# Binder variants against a Deinococcus DUF1844 protein

The target is a DUF1844 domain-containing protein from Deinococcus.

Target sequence: MPHPDFVGLVNSLQATAEAALGDLNAATASAARDGLLEGSRARQTAQRSLNLLTMLADKTRGNLDFTEAQLLTDAIAALRARLGN

Starting minibinder sequence: MSKRILKALKKYAKKFPKKKAKNIKDLFKYLDKVAKDKSFSDKEKMDHYIKNYHYLVDRLGYSKKDAKEIIDDFVKIVND

The predicted pose of the binder on its target:
Amino acid sequence: MPHPDFVGLVNSLQATAEAALGDLNAATASAARDGLLEGSRARQTAQRSLNLLTMLADKTRGNLDFTEAQLLTDAIAALRARLGN
Amino acid sequence: MSKRILKALKKYAKKFPKKKAKNIKDLFKYLDKVAKDKSFSDKEKMDHYIKNYHYLVDRLGYSKKDAKEIIDDFVKIVND
Repeated sequence: MPHPDFVGLVNSLQATAEAALGDLNAATASAARDGLLEGSRARQTAQRSLNLLTMLADKTRGNLDFTEAQLLTDAIAALRARLGN
Repeated sequence: MSKRILKALKKYAKKFPKKKAKNIKDLFKYLDKVAKDKSFSDKEKMDHYIKNYHYLVDRLGYSKKDAKEIIDDFVKIVND
């Protein structure tokens, strides 16, 4: 049985990153310097969420249910794909 | 799930602690749905099998040897 707080944490971290990356798409529509700085901050926010999810994977290794492992892995893969990692 | 999959799960229930055996059962239940889903190509099914090998190693704490055996057993059963 997946722990609902673990699921909530993973979903929240992914949602934070995805929201920031949505803002990046809006910022890249601008060629202005401010748009470039905004894009860098949004990317840093998304990268922080990815780093936290990776840390969770390392700290929870061997202690997850299958469903928790699936959720965590899919969140990490999705963010890596969005960030070009 | 087929009788051959259930027999393999019984083997793993004896080999591994209860939590690990349950994770293999849940993993096989998921992969059985993938194997039976006609919307997946053979390549897409194989990609799912490989992804779940990595779940076993990277998240669930299995050795590479055990994870390979578990996934190979499943693949052999569903491809026979």

All structures and effects on binding described here are computed predictions, not measurements.

Trial 1. Carrying G61Y, the binder is predicted to attach far less firmly than the starting design. Binder G61 lies in a loop and only grazes target R61 and G62, and the tyrosine variant cannot be placed reliably on the target. The loop may depend on glycine's small size or backbone freedom, and the edit is dropped.

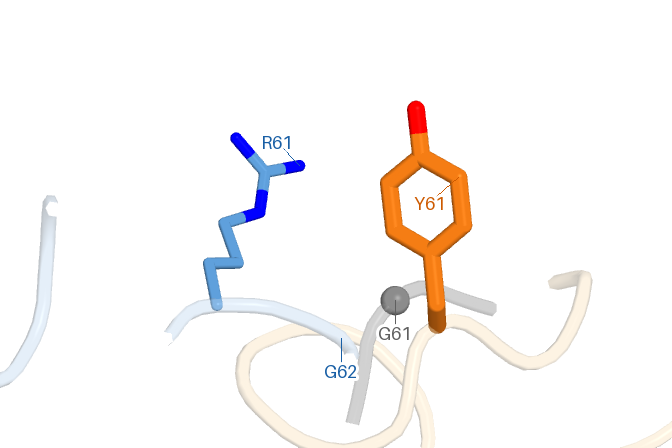
G61Y near target R61 and G62, with the old side chain in gray, the new one in orange and target residues in blue. Throughout, dashed lines are the polar contacts of just the one model drawn; the description keeps to bonds found in a majority of the models.

Trial 2. Predicted binding by the L27A variant surpasses that of the starting design. In binder helix 2, both leucine and alanine rest against target F66, and after the edit binder N52 also meets that ring. The smaller side chain may let the surrounding residues settle differently around it. L27A is carried forward, giving a new best design so far.

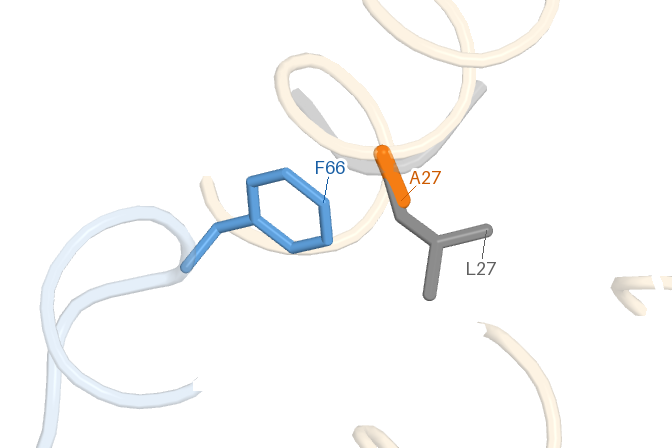
L27A beside target F66.

Trial 3. The computed affinity with L60F falls far below that of the best design so far. Binder L60, in helix 3, fits against target L64, F66 and A69, whereas the phenylalanine variant has no dependable binding position. Both side chains are nonpolar, which suggests that shape matters here and that a rigid ring fits poorly. Leucine is retained.

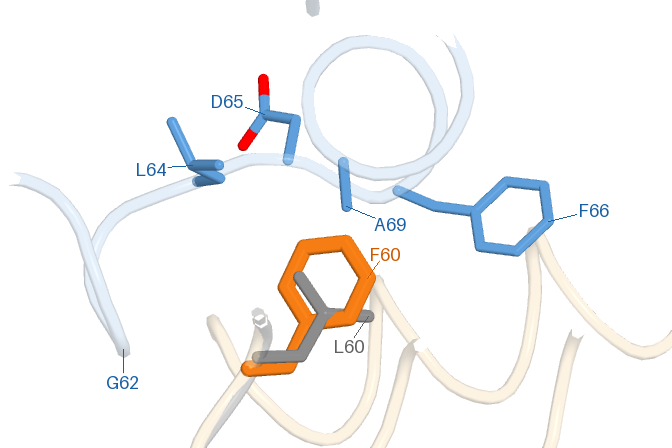
L60F laid onto the earlier design's pose, with target G62, L64, D65, F66 and A69.

Trial 4. For L60K, the result is that predicted binding deteriorates sharply relative to the best design so far. No credible complex emerges when lysine replaces this helix 3 leucine. A charged group is probably a poor partner for the nonpolar surface formed by target L64, F66 and A69, and the edit is discarded.

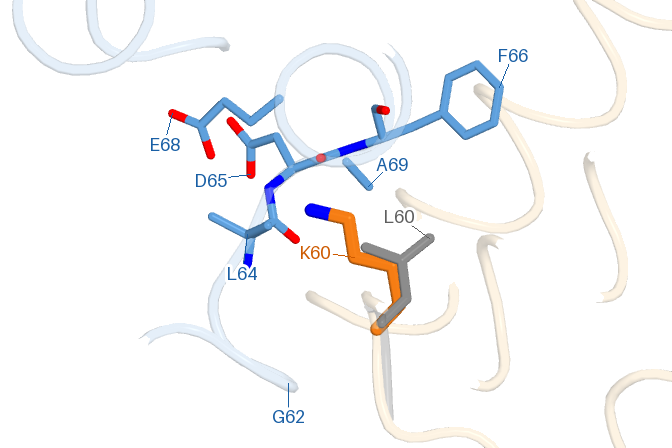
L60K overlaid on the earlier design's pose, with target G62, L64, D65, F66, E68 and A69.

Trial 5. The complex with the D26T variant is modelled as less tight than that with the best design so far. Aspartate and threonine at this helix 2 position both lie against target F66, so the contacts do not explain the difference. The lost charge or threonine's weaker preference for helices could contribute. Aspartate stays.

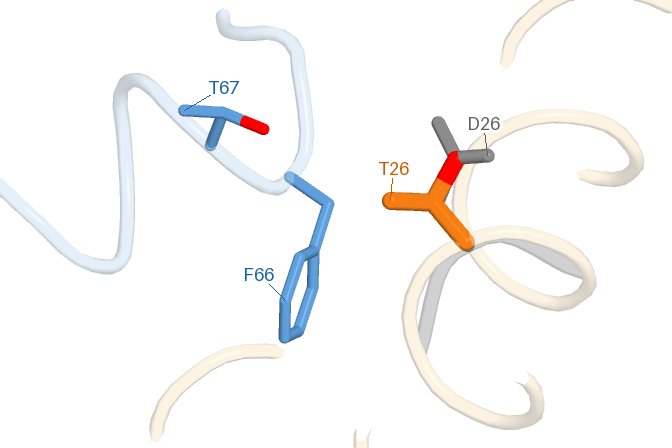
D26T with target F66 and T67.

Trial 6. D58W is predicted to be unfavorable for binding, compared with the best design so far. Binder D58, in helix 3, hardly reaches target R61, while tryptophan lies against it. Elsewhere, binder L60 gains contact with target D65, and binder K19 no longer rests against target N63. The bulky ring may shift the binder in a way that outweighs the added contact, and it is not kept.

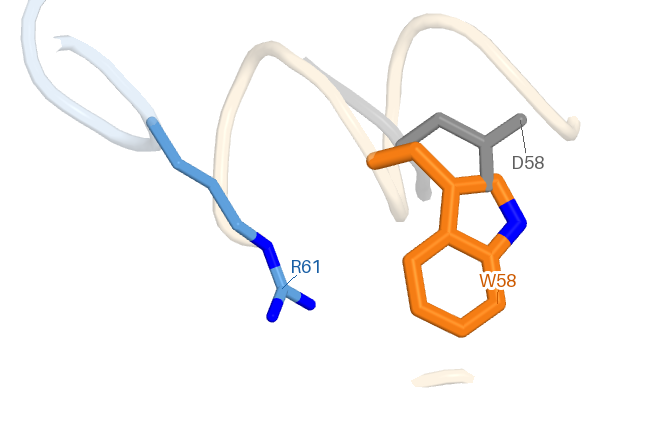
D58W beside target R61.

Trial 7. Carrying G61H, the binder is expected to attach less firmly than the best design so far. Histidine forms a hydrogen bond to target R61, which the loop glycine only brushed. However, binder K19 loses its packing against target N63, and binder N23 loses its hydrogen bond to the backbone of target L64. Together with G61Y, this suggests that a large side chain here disturbs how the binder sits. Glycine is retained.

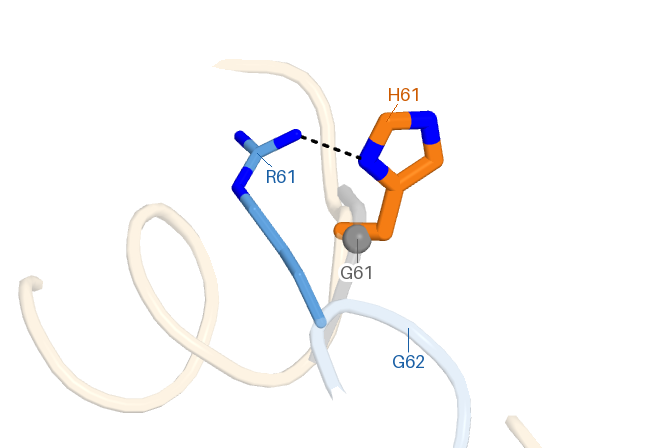
G61H near target R61 and G62.

Trial 8. Predicted binding by the N23L variant trails that of the best design so far by a wide margin. Binder N23, in helix 2, forms hydrogen bonds to the backbone of target L64 and F66 and leans on target D65. A leucine side chain cannot make such bonds, which may be why the variant has no reliable placement on the target. The edit is dropped.

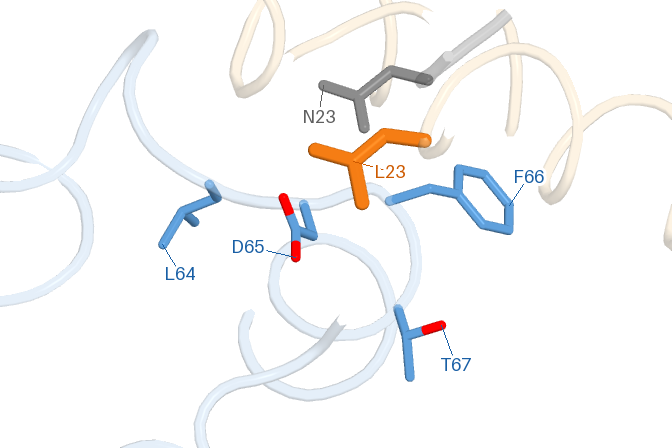
N23L laid onto the earlier design's pose, with target L64, D65, F66 and T67.

Trial 9. The modelled affinity with Y62W is much lower than that of the best design so far. Binder Y62 is a loop residue with only marginal contact to target R61, yet tryptophan leaves the arrangement of the complex uncertain. Direct contacts do not account for this, although the larger ring might distort the binder's own loop. The edit is set aside.

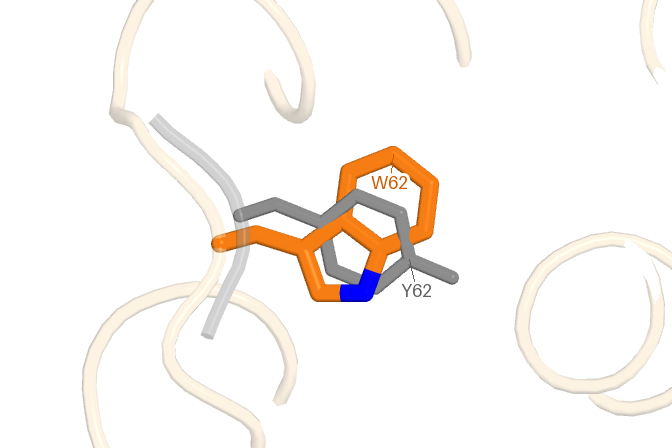
Y62W overlaid on the earlier design's pose, with no target residue close enough to draw.

Trial 10. For N23D, the outcome is a large drop in predicted binding from the best design so far. Aspartate is about the size of this helix 2 asparagine, but the variant yields no trustworthy complex. Asparagine's amide can donate hydrogen bonds to the target backbone, which neither aspartate nor leucine can do with its side chain. A negative charge beside target D65 may add a further penalty. Asparagine stays.

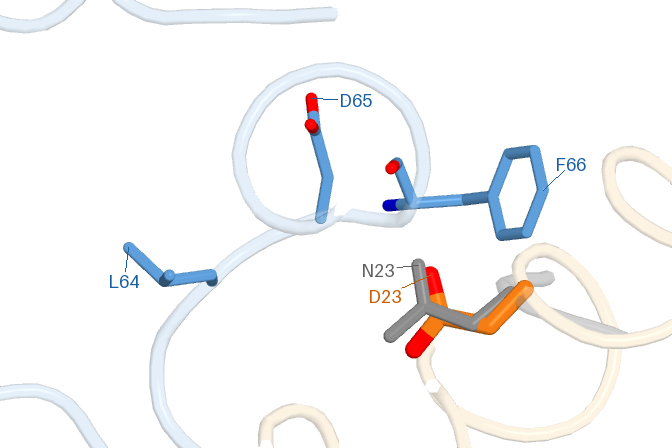
N23D with target L64, D65 and F66.

Trial 11. The complex with the Y62F variant is predicted to be tighter than that with the best design so far. Phenylalanine, like tyrosine, only skims target R61, so the contacts offer no explanation. Considered alongside Y62W, the result suggests that this binder loop position suits a single nonpolar ring. The best design so far becomes L27A/Y62F.

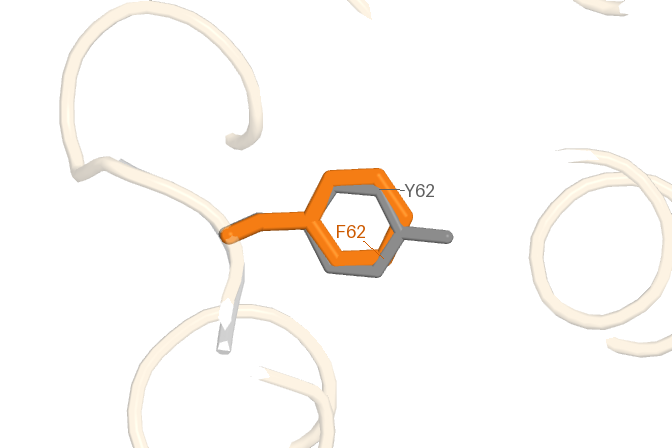
Y62F, with no target residue near enough to be shown.

Trial 12. Y55M is computed to be favorable for binding, relative to the best design so far. Binder Y55, in helix 3, lies across target F66, Q70 and T73 and forms a hydrogen bond to target D74. Methionine gives up that bond, keeps the other contacts and also reaches target A69. Its flexible, nonpolar chain probably follows this face of the target helix more closely. The edit is carried forward, giving L27A/Y55M/Y62F.

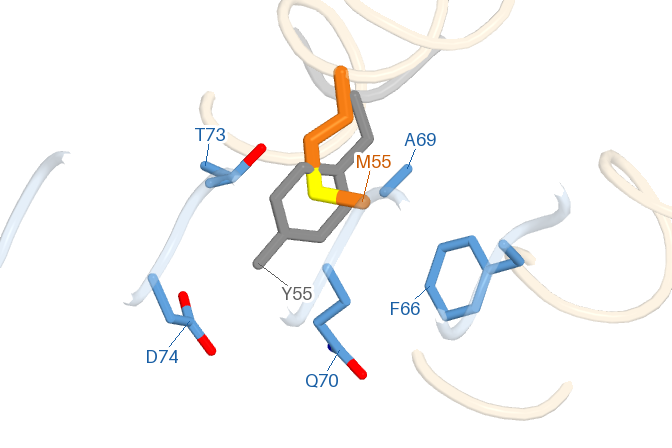
Y55M with target F66, A69, Q70, T73 and D74.

Trial 13. Carrying R59Q, the binder is predicted to hold the target far less firmly than the best design so far. Binder R59, in helix 3, sits against target A57 and A69, forms a hydrogen bond to target T73 and makes a backbone-to-backbone hydrogen bond with target G62. Glutamine preserves the contacts with target G62 and A69 but loses those with A57 and T73. It appears too short to span the site, and arginine is retained.

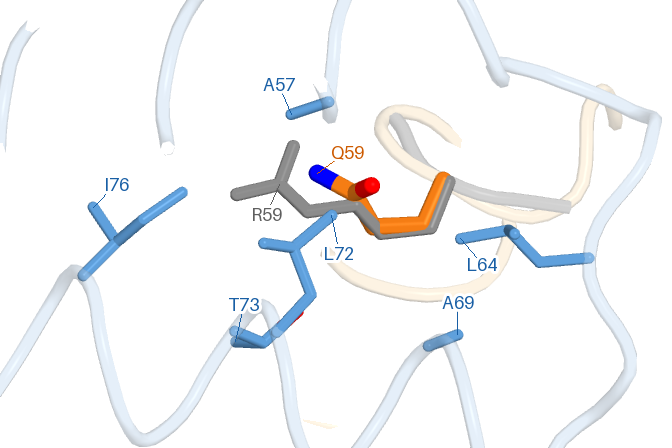
R59Q with target A57, L64, A69, L72, T73 and I76.

Trial 14. Modelled binding by the N52M variant resembles that of the best design so far. In that design, binder N52 in helix 3 makes only glancing contact with target F66, while methionine sits against the ring. The extra contact may add little because other binder residues already surround it. The edit is not carried forward.

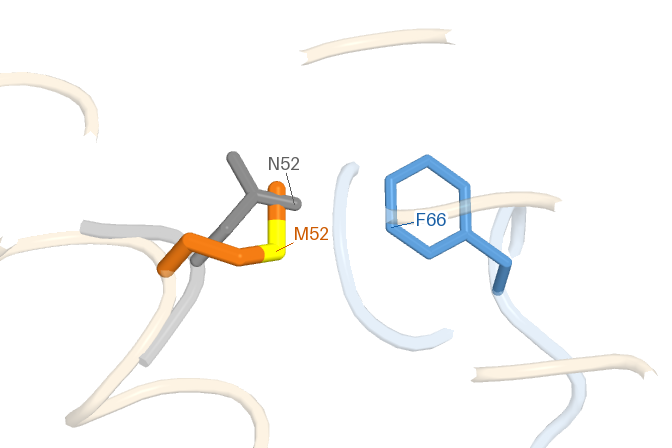
N52M beside target F66.

Trial 15. The predicted affinity with A27L roughly equals that of the best design so far. The edit restores the starting leucine in binder helix 2, and both side chains touch target F66. Alanine's advantage in trial 2 is not apparent once Y55M/Y62F is present, so its benefit may depend on the rest of the binder. Alanine remains in place.

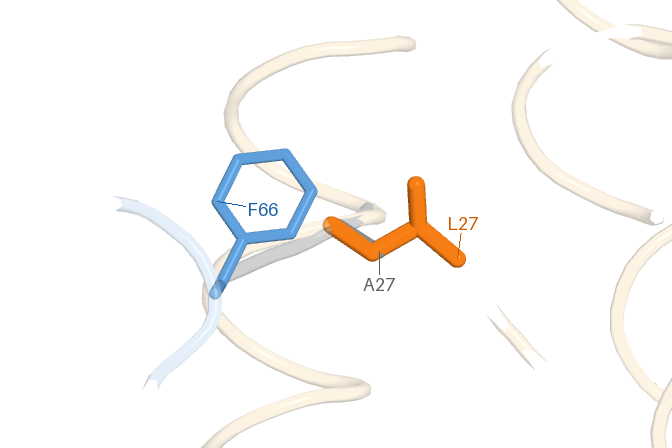
A27L beside target F66.

Trial 16. For K19Y, the result is weaker predicted binding than with the best design so far. Binder K19, in helix 2, forms a hydrogen bond to the backbone of target N63 and lies along target N63 and L64. Tyrosine makes no lasting contact with the target, and binder N23 also loses its hydrogen bond to the backbone of target L64. The edit therefore seems to disturb the interface beyond its own position, and it is dropped.

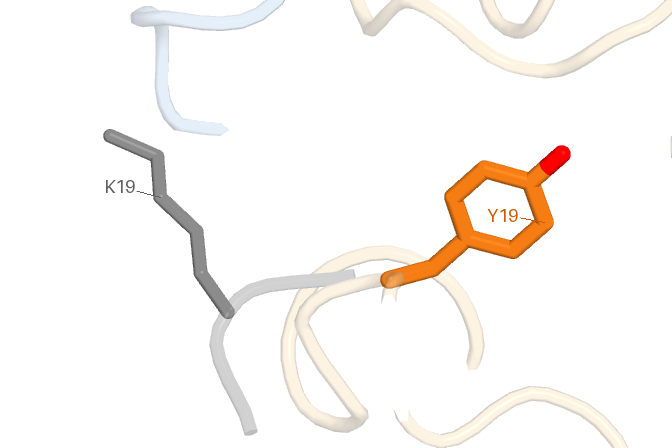
K19Y with the old binder laid onto the new pose and no target residue close enough to draw.

Trial 17. The complex with the K19A variant is expected to be about as tight as that with the best design so far. Alanine also gives up the helix 2 lysine's contacts with target N63 and L64, so these appear dispensable. The predicted cost of K19Y thus more likely comes from accommodating the ring than from removing lysine. Alanine offers no clear gain, and lysine is kept.

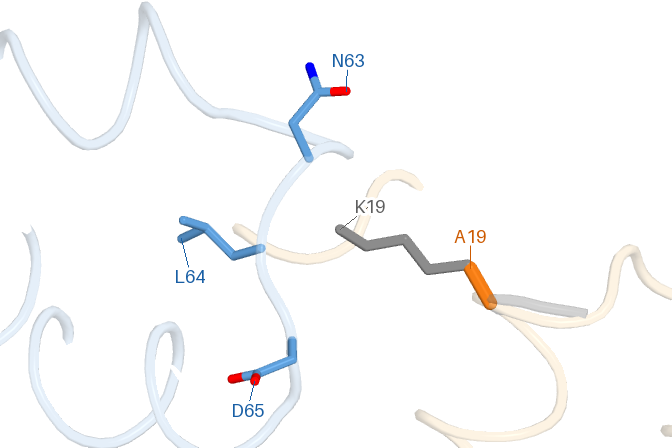
K19A with target N63, L64 and D65.

Trial 18. R59G is predicted to be strongly unfavorable for binding, compared with the best design so far. Glycine keeps the backbone hydrogen bond with target G62 but loses arginine's contacts with target A57, A69 and T73. Binder N23 also loses its bond to target L64 and its contact with target D65, while binder L60 parts from target L64. As with R59Q, the backbone bond seems insufficient without the long side chain, and glycine may additionally loosen binder helix 3. The edit is discarded.

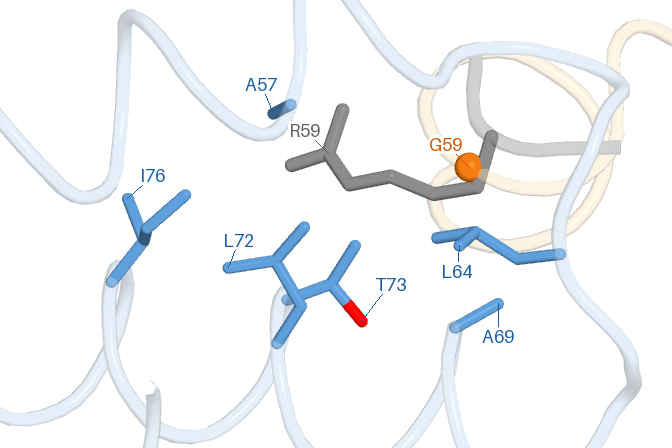
R59G with target A57, L64, A69, L72, T73 and I76.

The best design overall is L27A/Y55M/Y62F. It is predicted to bind far better than the starting design, and its interface is modelled with confidence.

Final sequence: MSKRILKALKKYAKKFPKKKAKNIKDAFKYLDKVAKDKSFSDKEKMDHYIKNYHMLVDRLGFSKKDAKEIIDDFVKIVND

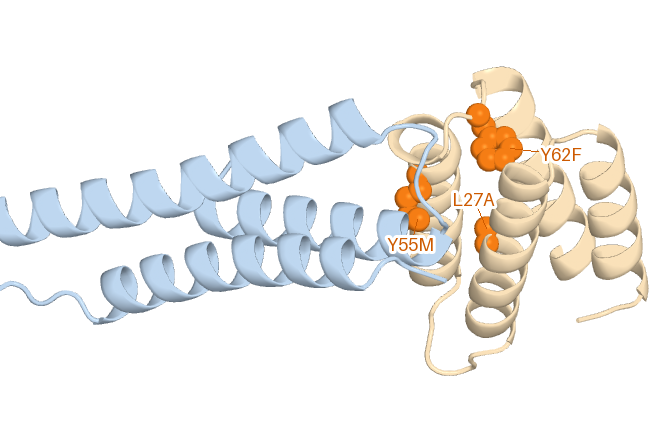
The whole final complex, with the target in pale blue, the binder in pale orange and the side chains changed by L27A/Y55M/Y62F as orange spheres.

The predictions favor a binder that covers the target helix around F66 and A69 while forming hydrogen bonds to the backbone of the adjoining target loop, from R61 to D65. Among the binder positions tested, 23, 59 and 60 appear to carry the interface. Position 23 favors asparagine, whose neutral amide bonds to the target backbone. Position 59 favors arginine, which is long enough to reach target A57 and T73, and position 60 favors leucine against target L64, F66 and A69.

Around these, the predictions prefer flexible, nonpolar methionine to tyrosine at binder position 55, even at the cost of a hydrogen bond, and they prefer glycine at 61 and phenylalanine at 62 in the binder loop. Binder positions 19, 27 and 52 are more tolerant in the final design, accepting alanine, leucine and methionine respectively. Other modelled contacts remain untested: binder Y30 against target F66 and Q70, a salt bridge from binder K51 to target D74, and a hydrogen bond from the backbone of binder V57 to target R61.

The predictions argue most strongly against removing the amide at binder position 23, shortening the side chain at 59, placing a ring or a positive charge at 60, and introducing tyrosine at 61 or tryptophan at 62. They also disfavor tyrosine at 19, threonine at 26, tryptophan at 58 and histidine at 61. The last two gain contact with target R61 but lose contacts elsewhere along the target loop, a trade that the predictions suggest avoiding.